Interviewer: The target is an Lrp/AsnC family transcriptional regulator from Burkholderia, possibly just one domain of it: MKRLRDERYIQQDVAVVDPNKVGLPLTMLVLVQVERERVDLLDEFKRFLKSLPEVMQCYVVTGRADFVLMIAMRDIDHYEEFSTRVFRQHHNIRHFETMVVMSRVKVGLSLPIGCD

The starting design is a 93-residue minibinder: MIQIMIKEGGTLILTADLNEPGRRPFSQTLYVPLNVPPGDRPPKGWSIPVTKEDLEEKLQKFLDKVKEEVPNISEKALKYVRLFLRMAEKMMQ

Predicted structure:
Amino acid sequence: MKRLRDERYIQQDVAVVDPNKVGLPLTMLVLVQVERERVDLLDEFKRFLKSLPEVMQCYVVTGRADFVLMIAMRDIDHYEEFSTRVFRQHHNIRHFETMVVMSRVKVGLSLPIGCD
Amino acid sequence: MIQIMIKEGGTLILTADLNEPGRRPFSQTLYVPLNVPPGDRPPKGWSIPVTKEDLEEKLQKFLDKVKEEVPNISEKALKYVRLFLRMAEKMMQ
């Protein structure tokens, strides 16, 4: 295991935690559309999103959205404060859509290595 | 303007379009599926607009209609309806 980390095959080790048992029962998917696609504004936003502990995953994507986020919340009051701080008050956000996750059918970061 | 709605099949949708003077326009959408059995899903969707002045009345009316149209609604589904309505309430503040 130590050799795989030293050779950068393993980027990190994480435990998969039951969100209900740690007080974060509300999982949400957020699609974000920016107003301006300037590189400096996008890089600033990436750094900001990367700093947020509520954000479990963040991707720059193609299609109708610019960013896809997976977030973990305590409750709806937490989401209202978070969305206001991160999206509604942000200078370059045009639109965001939030979908409440009903069921985590399959959760993990495992890759299908050797599965053909 | 905030609009709260339920689609045929049971998805709750909240839309907010903010166009205040002196601020950039933006919009927000929230999707909350009720995850009810197919036989308990509302047969027809509906929507209502909500303002600050009629917020309490409209949210109660929406909740009552959901209970009427989905009479066997589970407590889990009601939790999502209450979450949805709470979000609408918060957005008007």
């Amino acid at each position: 295991m130590k050799r795989l980390r030293d050779e950068r095959y393993i980027q990190q080790d994480v435990a998969v935690v039951d969100p209900n048992k740690v007080g974060l029962p509300l999982t949400m998917l957020v699609l974000v559309q920016v107003e301006r696609e300037r590189v400096d504004l996008l890089d600033e936003f990436k750094r900001f999103l990367k700093s947020l502990p509520e954000v479990m995953q963040c991707y720059v994507v193609t299609g109708r959205a610019d960013f896809v986020l997976m977030i973990a919340m305590r409750d709806i009051d937490h989401y209202e404060e978070f969305s206001t701080r991160v999206f509604r008050q942000h200078h370059n956000i045009r639109h965001f859509e939030t979908m409440v996750v009903m069921s985590r059918v399959k959760v993990g970061l495992s890759l299908p290595i050797g599965c053909d | 303007m905030i609009q709260i709605m339920i689609k045929e099949g049971g998805t709750l949708i909240l839309t907010a379009d903010l166009n205040e003077p002196g601020r950039r326009p933006f919009s927000q959408t929230l999707y909350v599926p009720l995850n009810v059995p197919p036989g308990d899903r509302p047969p027809k969707g509906w929507s209502i607009p909500v303002t600050k002045e009629d917020l309490e009345e409209k949210l109660q009316k929406f909740l009552d209609k959901v209970k009427e149209e989905v009479p066997n609604i589970s407590e889990k589904a009601l939790k999502y309806v209450r979450l949805f309505l709470r979000m609408a309430e918060k957005m008007m503040q």

How does it sit?

Designer: Every structure and binding effect here is a computer prediction, with nothing measured. The binder's third strand pairs with the target's strand from R94 to V100 through the backbones of S27, T29 and Y31, while binder F26 rests against target R88 and F96. On the binder's second helix, L83, R86 and M87 cover target I76, and K90 forms a salt bridge with target D77.

Interviewer: What does the binder mutation S27->P do?

Designer: It scores far below the starting design. Serine makes backbone hydrogen bonds with target R94 and F96 and also bonds to H95; with proline, no reliable pose emerges. Proline lacks both the hydroxyl and the backbone amide hydrogen, so it probably disrupts the pairing.

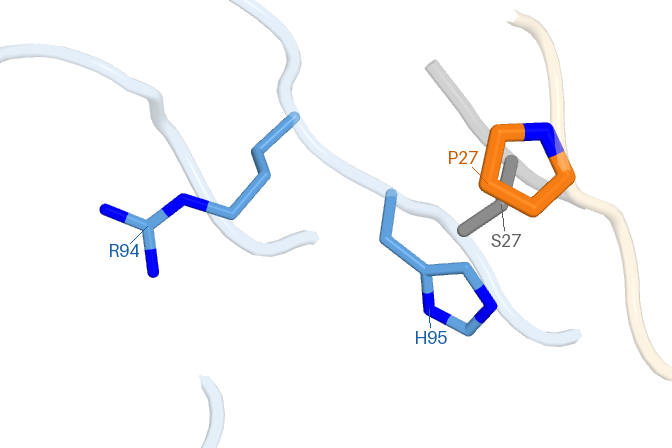
S27->P beside target R94 and H95, with the old side chain gray, the new one orange and target residues blue. Only one of the repeated predictions is pictured each time, with dashes for its possible hydrogen bonds; the text follows the consensus of the predictions, so the two can differ.

Interviewer: And S27->L + L30->H + L83->I?

Designer: That candidate ranks far worse, with its placement uncertain. Leucine removes the hydroxyl near target H95, histidine puts a polar ring where L30 meets target T98, and isoleucine reshapes the side chain lying on target L26 and I76. Any of them could be responsible.

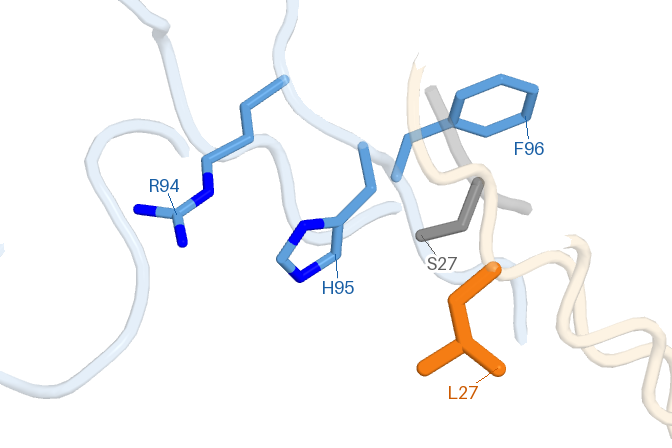
S27->L with target R94, H95 and F96.

Interviewer: What about F26->M + L30->H + M91->R?

Designer: The combination is predicted to be strongly deleterious, and it has no dependable pose. It gives up the ring against target R88 and F96, alters the contact with T98, and adds positive charge where M91 grazes R88. Lost packing and repulsion are both plausible.

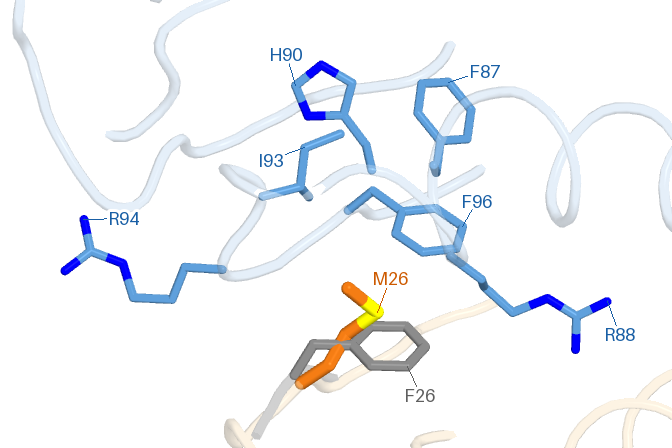
F26->M among target F87, R88, H90, I93, R94 and F96.

Interviewer: How does Y31->T fare?

Designer: It scores below the starting design. Tyrosine lies across target E97 and M99 while its backbone pairs with T98 and V100. Threonine suits strands, yet the pose becomes doubtful, suggesting that the large side chain matters too.

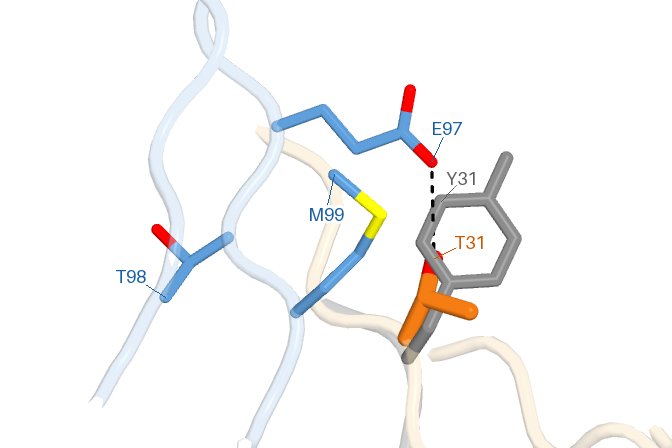
Y31->T next to target E97, T98 and M99.

Interviewer: And L18->V, in the second strand?

Designer: It is predicted to be neutral. Leucine only brushes target R88 and the shorter valine makes no lasting contact, so little seems to be at stake.

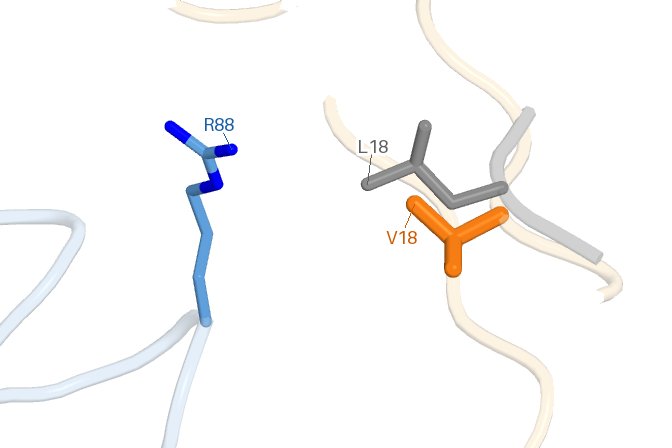
L18->V near target R88.

Interviewer: What happens with T29->Q + V32->S + K90->R?

Designer: It ranks far worse, and the model cannot place it reliably. T29 pairs with target F96 and T98 and leans on E97, V32 skims V100, and K90 bridges to D77. Replacing two strand-favoring, beta-branched residues may loosen the strand, but the arginine could also contribute.

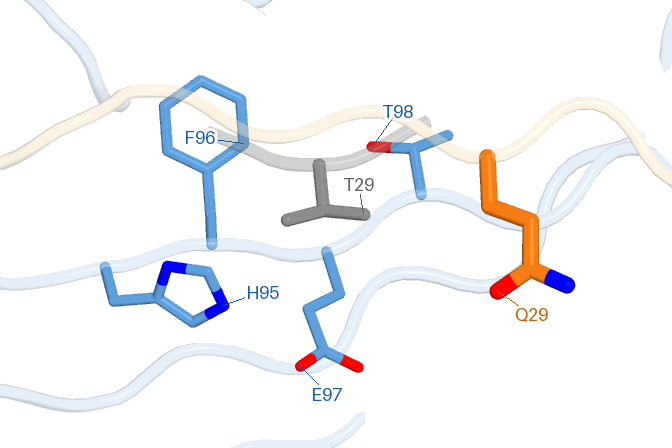
T29->Q laid onto the earlier design's pose, with target H95, F96, E97 and T98.

Interviewer: And T29->K + L30->T + M87->V?

Designer: This scores below the starting design, again without a trustworthy pose. Lysine could complement target E97, but the other mutations shorten side chains that meet target T98, I76 and Y79. Their effects can't be separated.

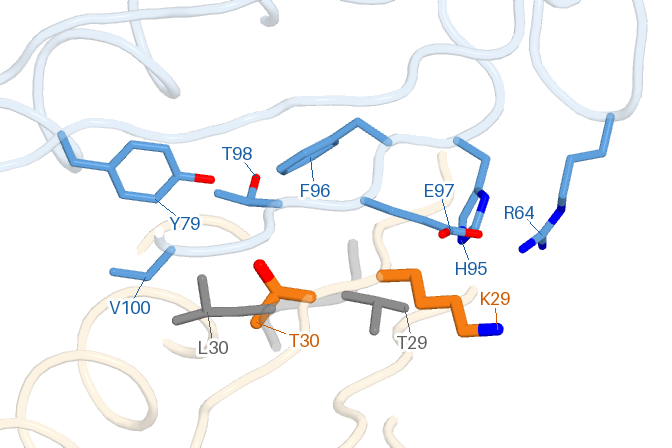
T29->K + L30->T with target R64, Y79, H95, F96, E97, T98 and V100.

Interviewer: What does the charge reversal E89->K do?

Designer: It ranks level with the starting design. Neither side chain on this part of the second helix engages the target steadily. Binder R86 loses its contact with target I76, at no apparent cost.

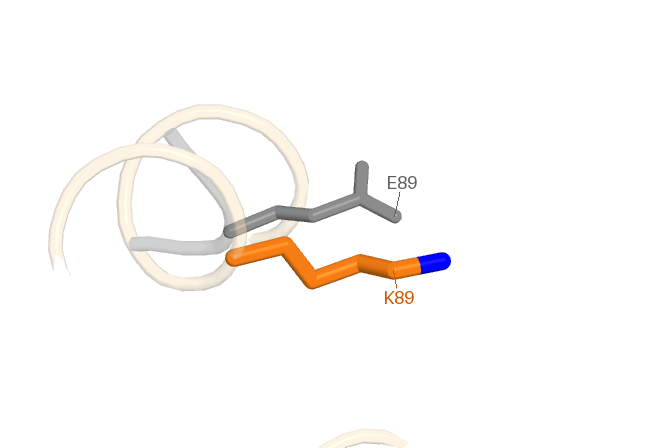
E89->K, with no target residue close enough to draw.

Interviewer: How about P25->V + L30->Y + L83->I?

Designer: It scores far below the starting design, which remains the incumbent. P25, in a loop, has no stable contact, while the leucines meet target T98, L26 and I76. The new pose is uncertain. Tyrosine might crowd the interface, but every change at binder position 30 has come with others, so that is conjecture.

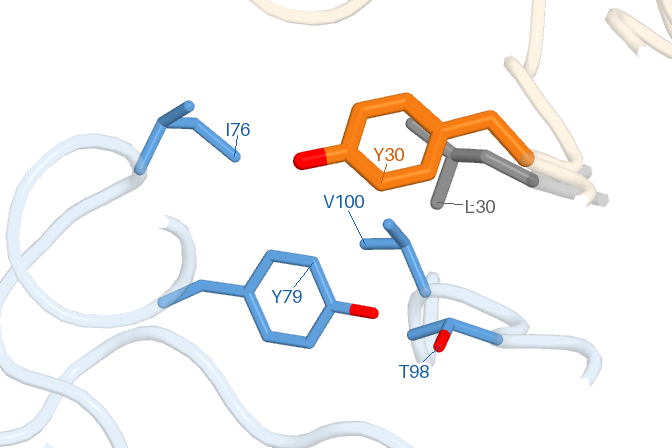
L30->Y with target I76, Y79, T98 and V100.

Interviewer: And R86->I?

Designer: It is predicted to be beneficial and becomes the incumbent. Arginine rests on target I76, whereas isoleucine just grazes E80, and the pose shifts. Binder P25 now meets target R94, and F26 gains target F87 and I93. In exchange, binder Q28 loses its hydrogen bond to target Y79, Y31 its backbone bond to V100, and M87 its contact with I76. The benefit probably comes from this reseating, with fuller hydrophobic packing around F26.

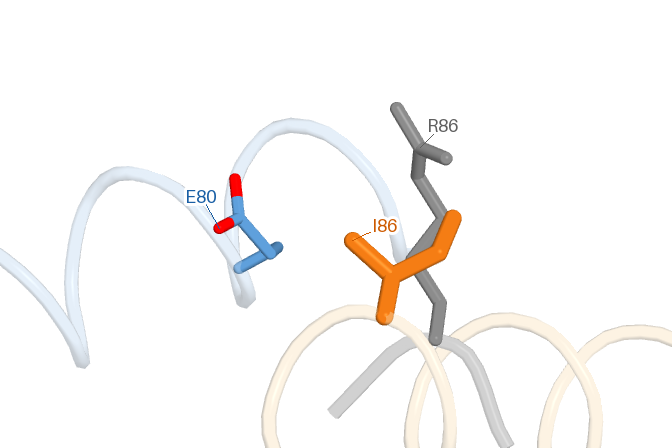
R86->I near target E80, with the old binder laid onto the new pose.

Interviewer: What about P49->D, in the fourth strand?

Designer: It ranks far worse than the incumbent. Neither residue holds a target contact, yet the new packing of binder P25 and F26 disappears. Proline may help shape the binder's fold, though the contacts don't establish that.

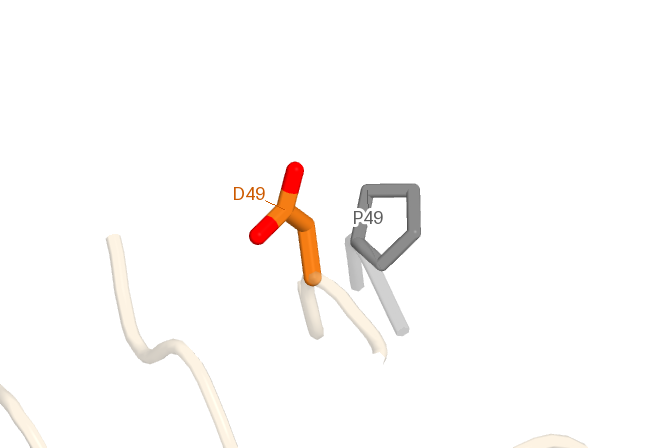
P49->D, with the old binder laid onto the new pose and no target residue within drawing range.

Interviewer: And N35->Q?

Designer: That is predicted to be strongly deleterious, leaving no convincing pose. This loop residue touches target M102 in the starting design but has no persistent contact in the incumbent. The contacts don't explain why one extra methylene costs so much.

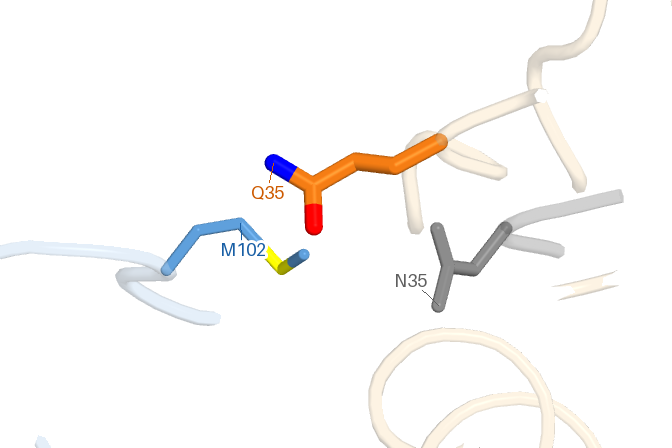
N35->Q near target M102.

Interviewer: What comes of T29->R + K79->E + I86->R?

Designer: It scores below the incumbent. R29 keeps the strand pairing and adds a salt bridge to target E97, the restored R86 bridges to D77, and Y31 regains its backbone bond to V100. However, binder position 79 leaves target I76, P25 leaves R94, and both L83 and K90 lose target E80. The new salt bridges apparently don't compensate.

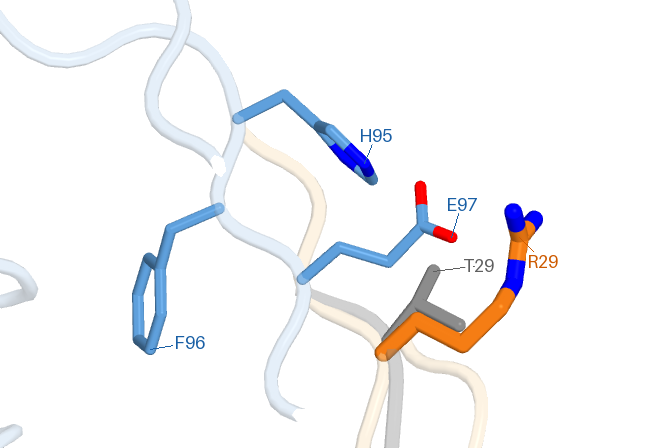
T29->R with target H95, F96 and E97.

Interviewer: How does L83->F do?

Designer: It ranks worse. Leucine touches target I76 and E80, while phenylalanine keeps only I76. Binder Y31, V32 and P33 gain contacts with target V100, but Y31 loses its hydrogen bond to E97, and K90 its backbone hydrogen bond to R88. The ring may fit less well against the target's helix.

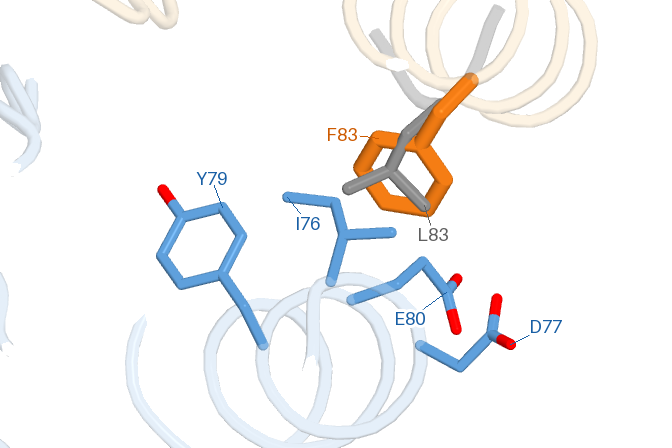
L83->F beside target I76, D77, Y79 and E80.

Interviewer: And L83->E?

Designer: It too is predicted to be deleterious. Glutamate also keeps only target I76, and it brings negative charge to an acidic helix. Binder L30, Y31 and V32 gain contacts, but P25 loses target R94, and F26 loses target F87 and I93. With both replacements giving up target E80, the site seems to prefer leucine's size and aliphatic character.

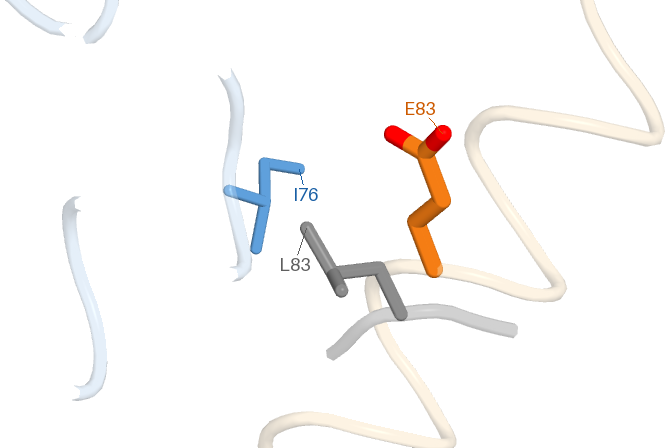
L83->E near target I76, with the old binder laid onto the new pose.

Interviewer: What about T29->R + G39->S + K79->E?

Designer: It scores above the incumbent and takes its place. R29 preserves the backbone pairing and the packing on target E97, adding a salt bridge there and contact with H95, despite the like charge of target R64 nearby. Binder E79 stays on target I76, and loop position 39 has no steady contact either way. The earlier candidate with R29 and E79 has arginine at 86 and lacks S39, so keeping I86 may matter, but no mutation here earns the credit alone.

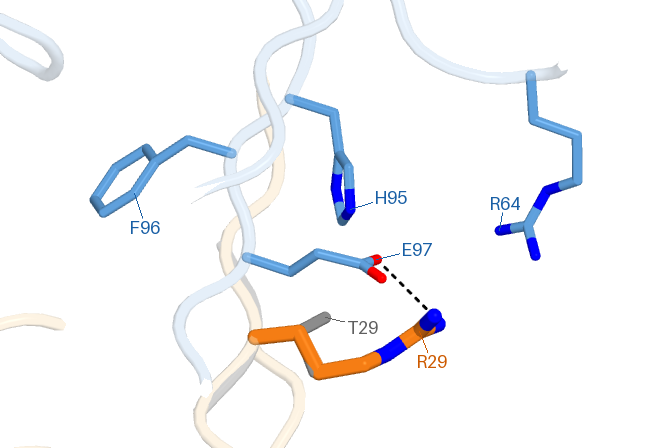
T29->R with target R64, H95, F96 and E97.

Interviewer: And Q3->L, in the first strand?

Designer: It ranks better and is carried forward. Neither side chain has a regular target contact. Elsewhere, binder P33 gains target V100 and M87 loses target E80. Leucine might stabilize the binder's own sheet, but the contacts offer no clear explanation.

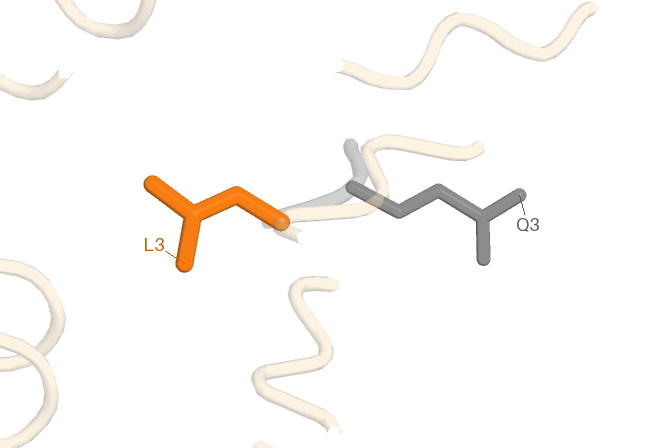
Q3->L, with no target residue near enough to show.

Interviewer: What does E69->L do, in the first helix?

Designer: It is predicted to be strongly deleterious, so the incumbent stays. The position has no stable target contact before or after. Binder Y31 trades its hydrogen bond to target E97 for a backbone bond to V100, L83 loses target Y79, and M87 exchanges F96 for E80. The effect appears to be indirect.

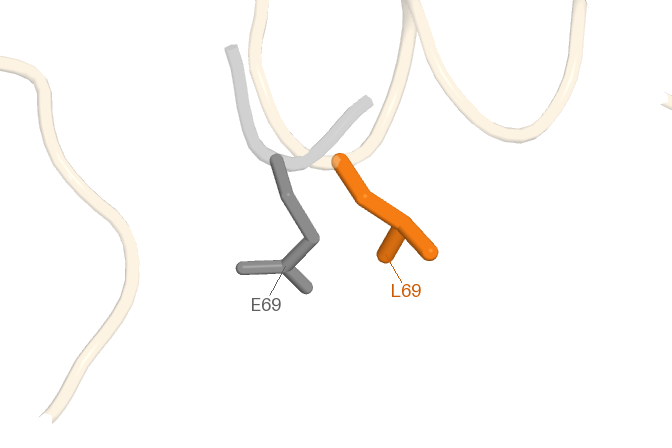
E69->L, with the old binder laid onto the new pose and no target residue close enough to draw.

Interviewer: Which design is best overall?

Designer: The one carrying Q3->L + T29->R + G39->S + K79->E + R86->I, which ranks far better than the start and has a confidently predicted interface: MILIMIKEGGTLILTADLNEPGRRPFSQRLYVPLNVPPSDRPPKGWSIPVTKEDLEEKLQKFLDKVKEEVPNISEKALEYVRLFLIMAEKMMQ

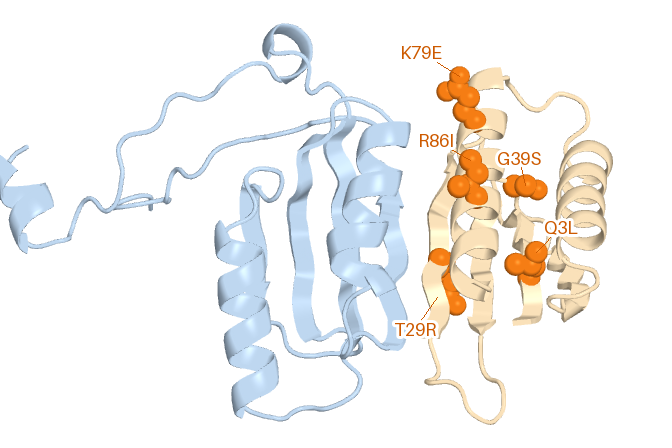
The final complex, with the target pale blue, the binder pale orange and side chains that differ from the start as orange spheres.

Interviewer: So what does this target want from a binder?

Designer: The predictions favor a strand whose backbone pairs with target R94, F96 and T98. Along it, the best design has aromatic F26 against target R88, I93 and F96, small polar S27 at H95, leucine 30 on T98, and a large ring at 31 over E97 and M99. Arginine at 29 complements target E97, though its own benefit is unproven. At either end, binder R24 hydrogen-bonds to the backbone around target H91, and P33 covers V100 and M102.

On the binder's helix, the predictions favor leucine at 83 and isoleucine over arginine at 86. Binder Y80 covers target I76 and V100, M87 meets target Y79 and F96, and K90 bridges to target E80. They disfavor proline at 27, threonine at 31, and phenylalanine or glutamate at 83. They also favor keeping binder N35, P49 and E69, because a position with no steady target contact can still matter greatly to predicted binding.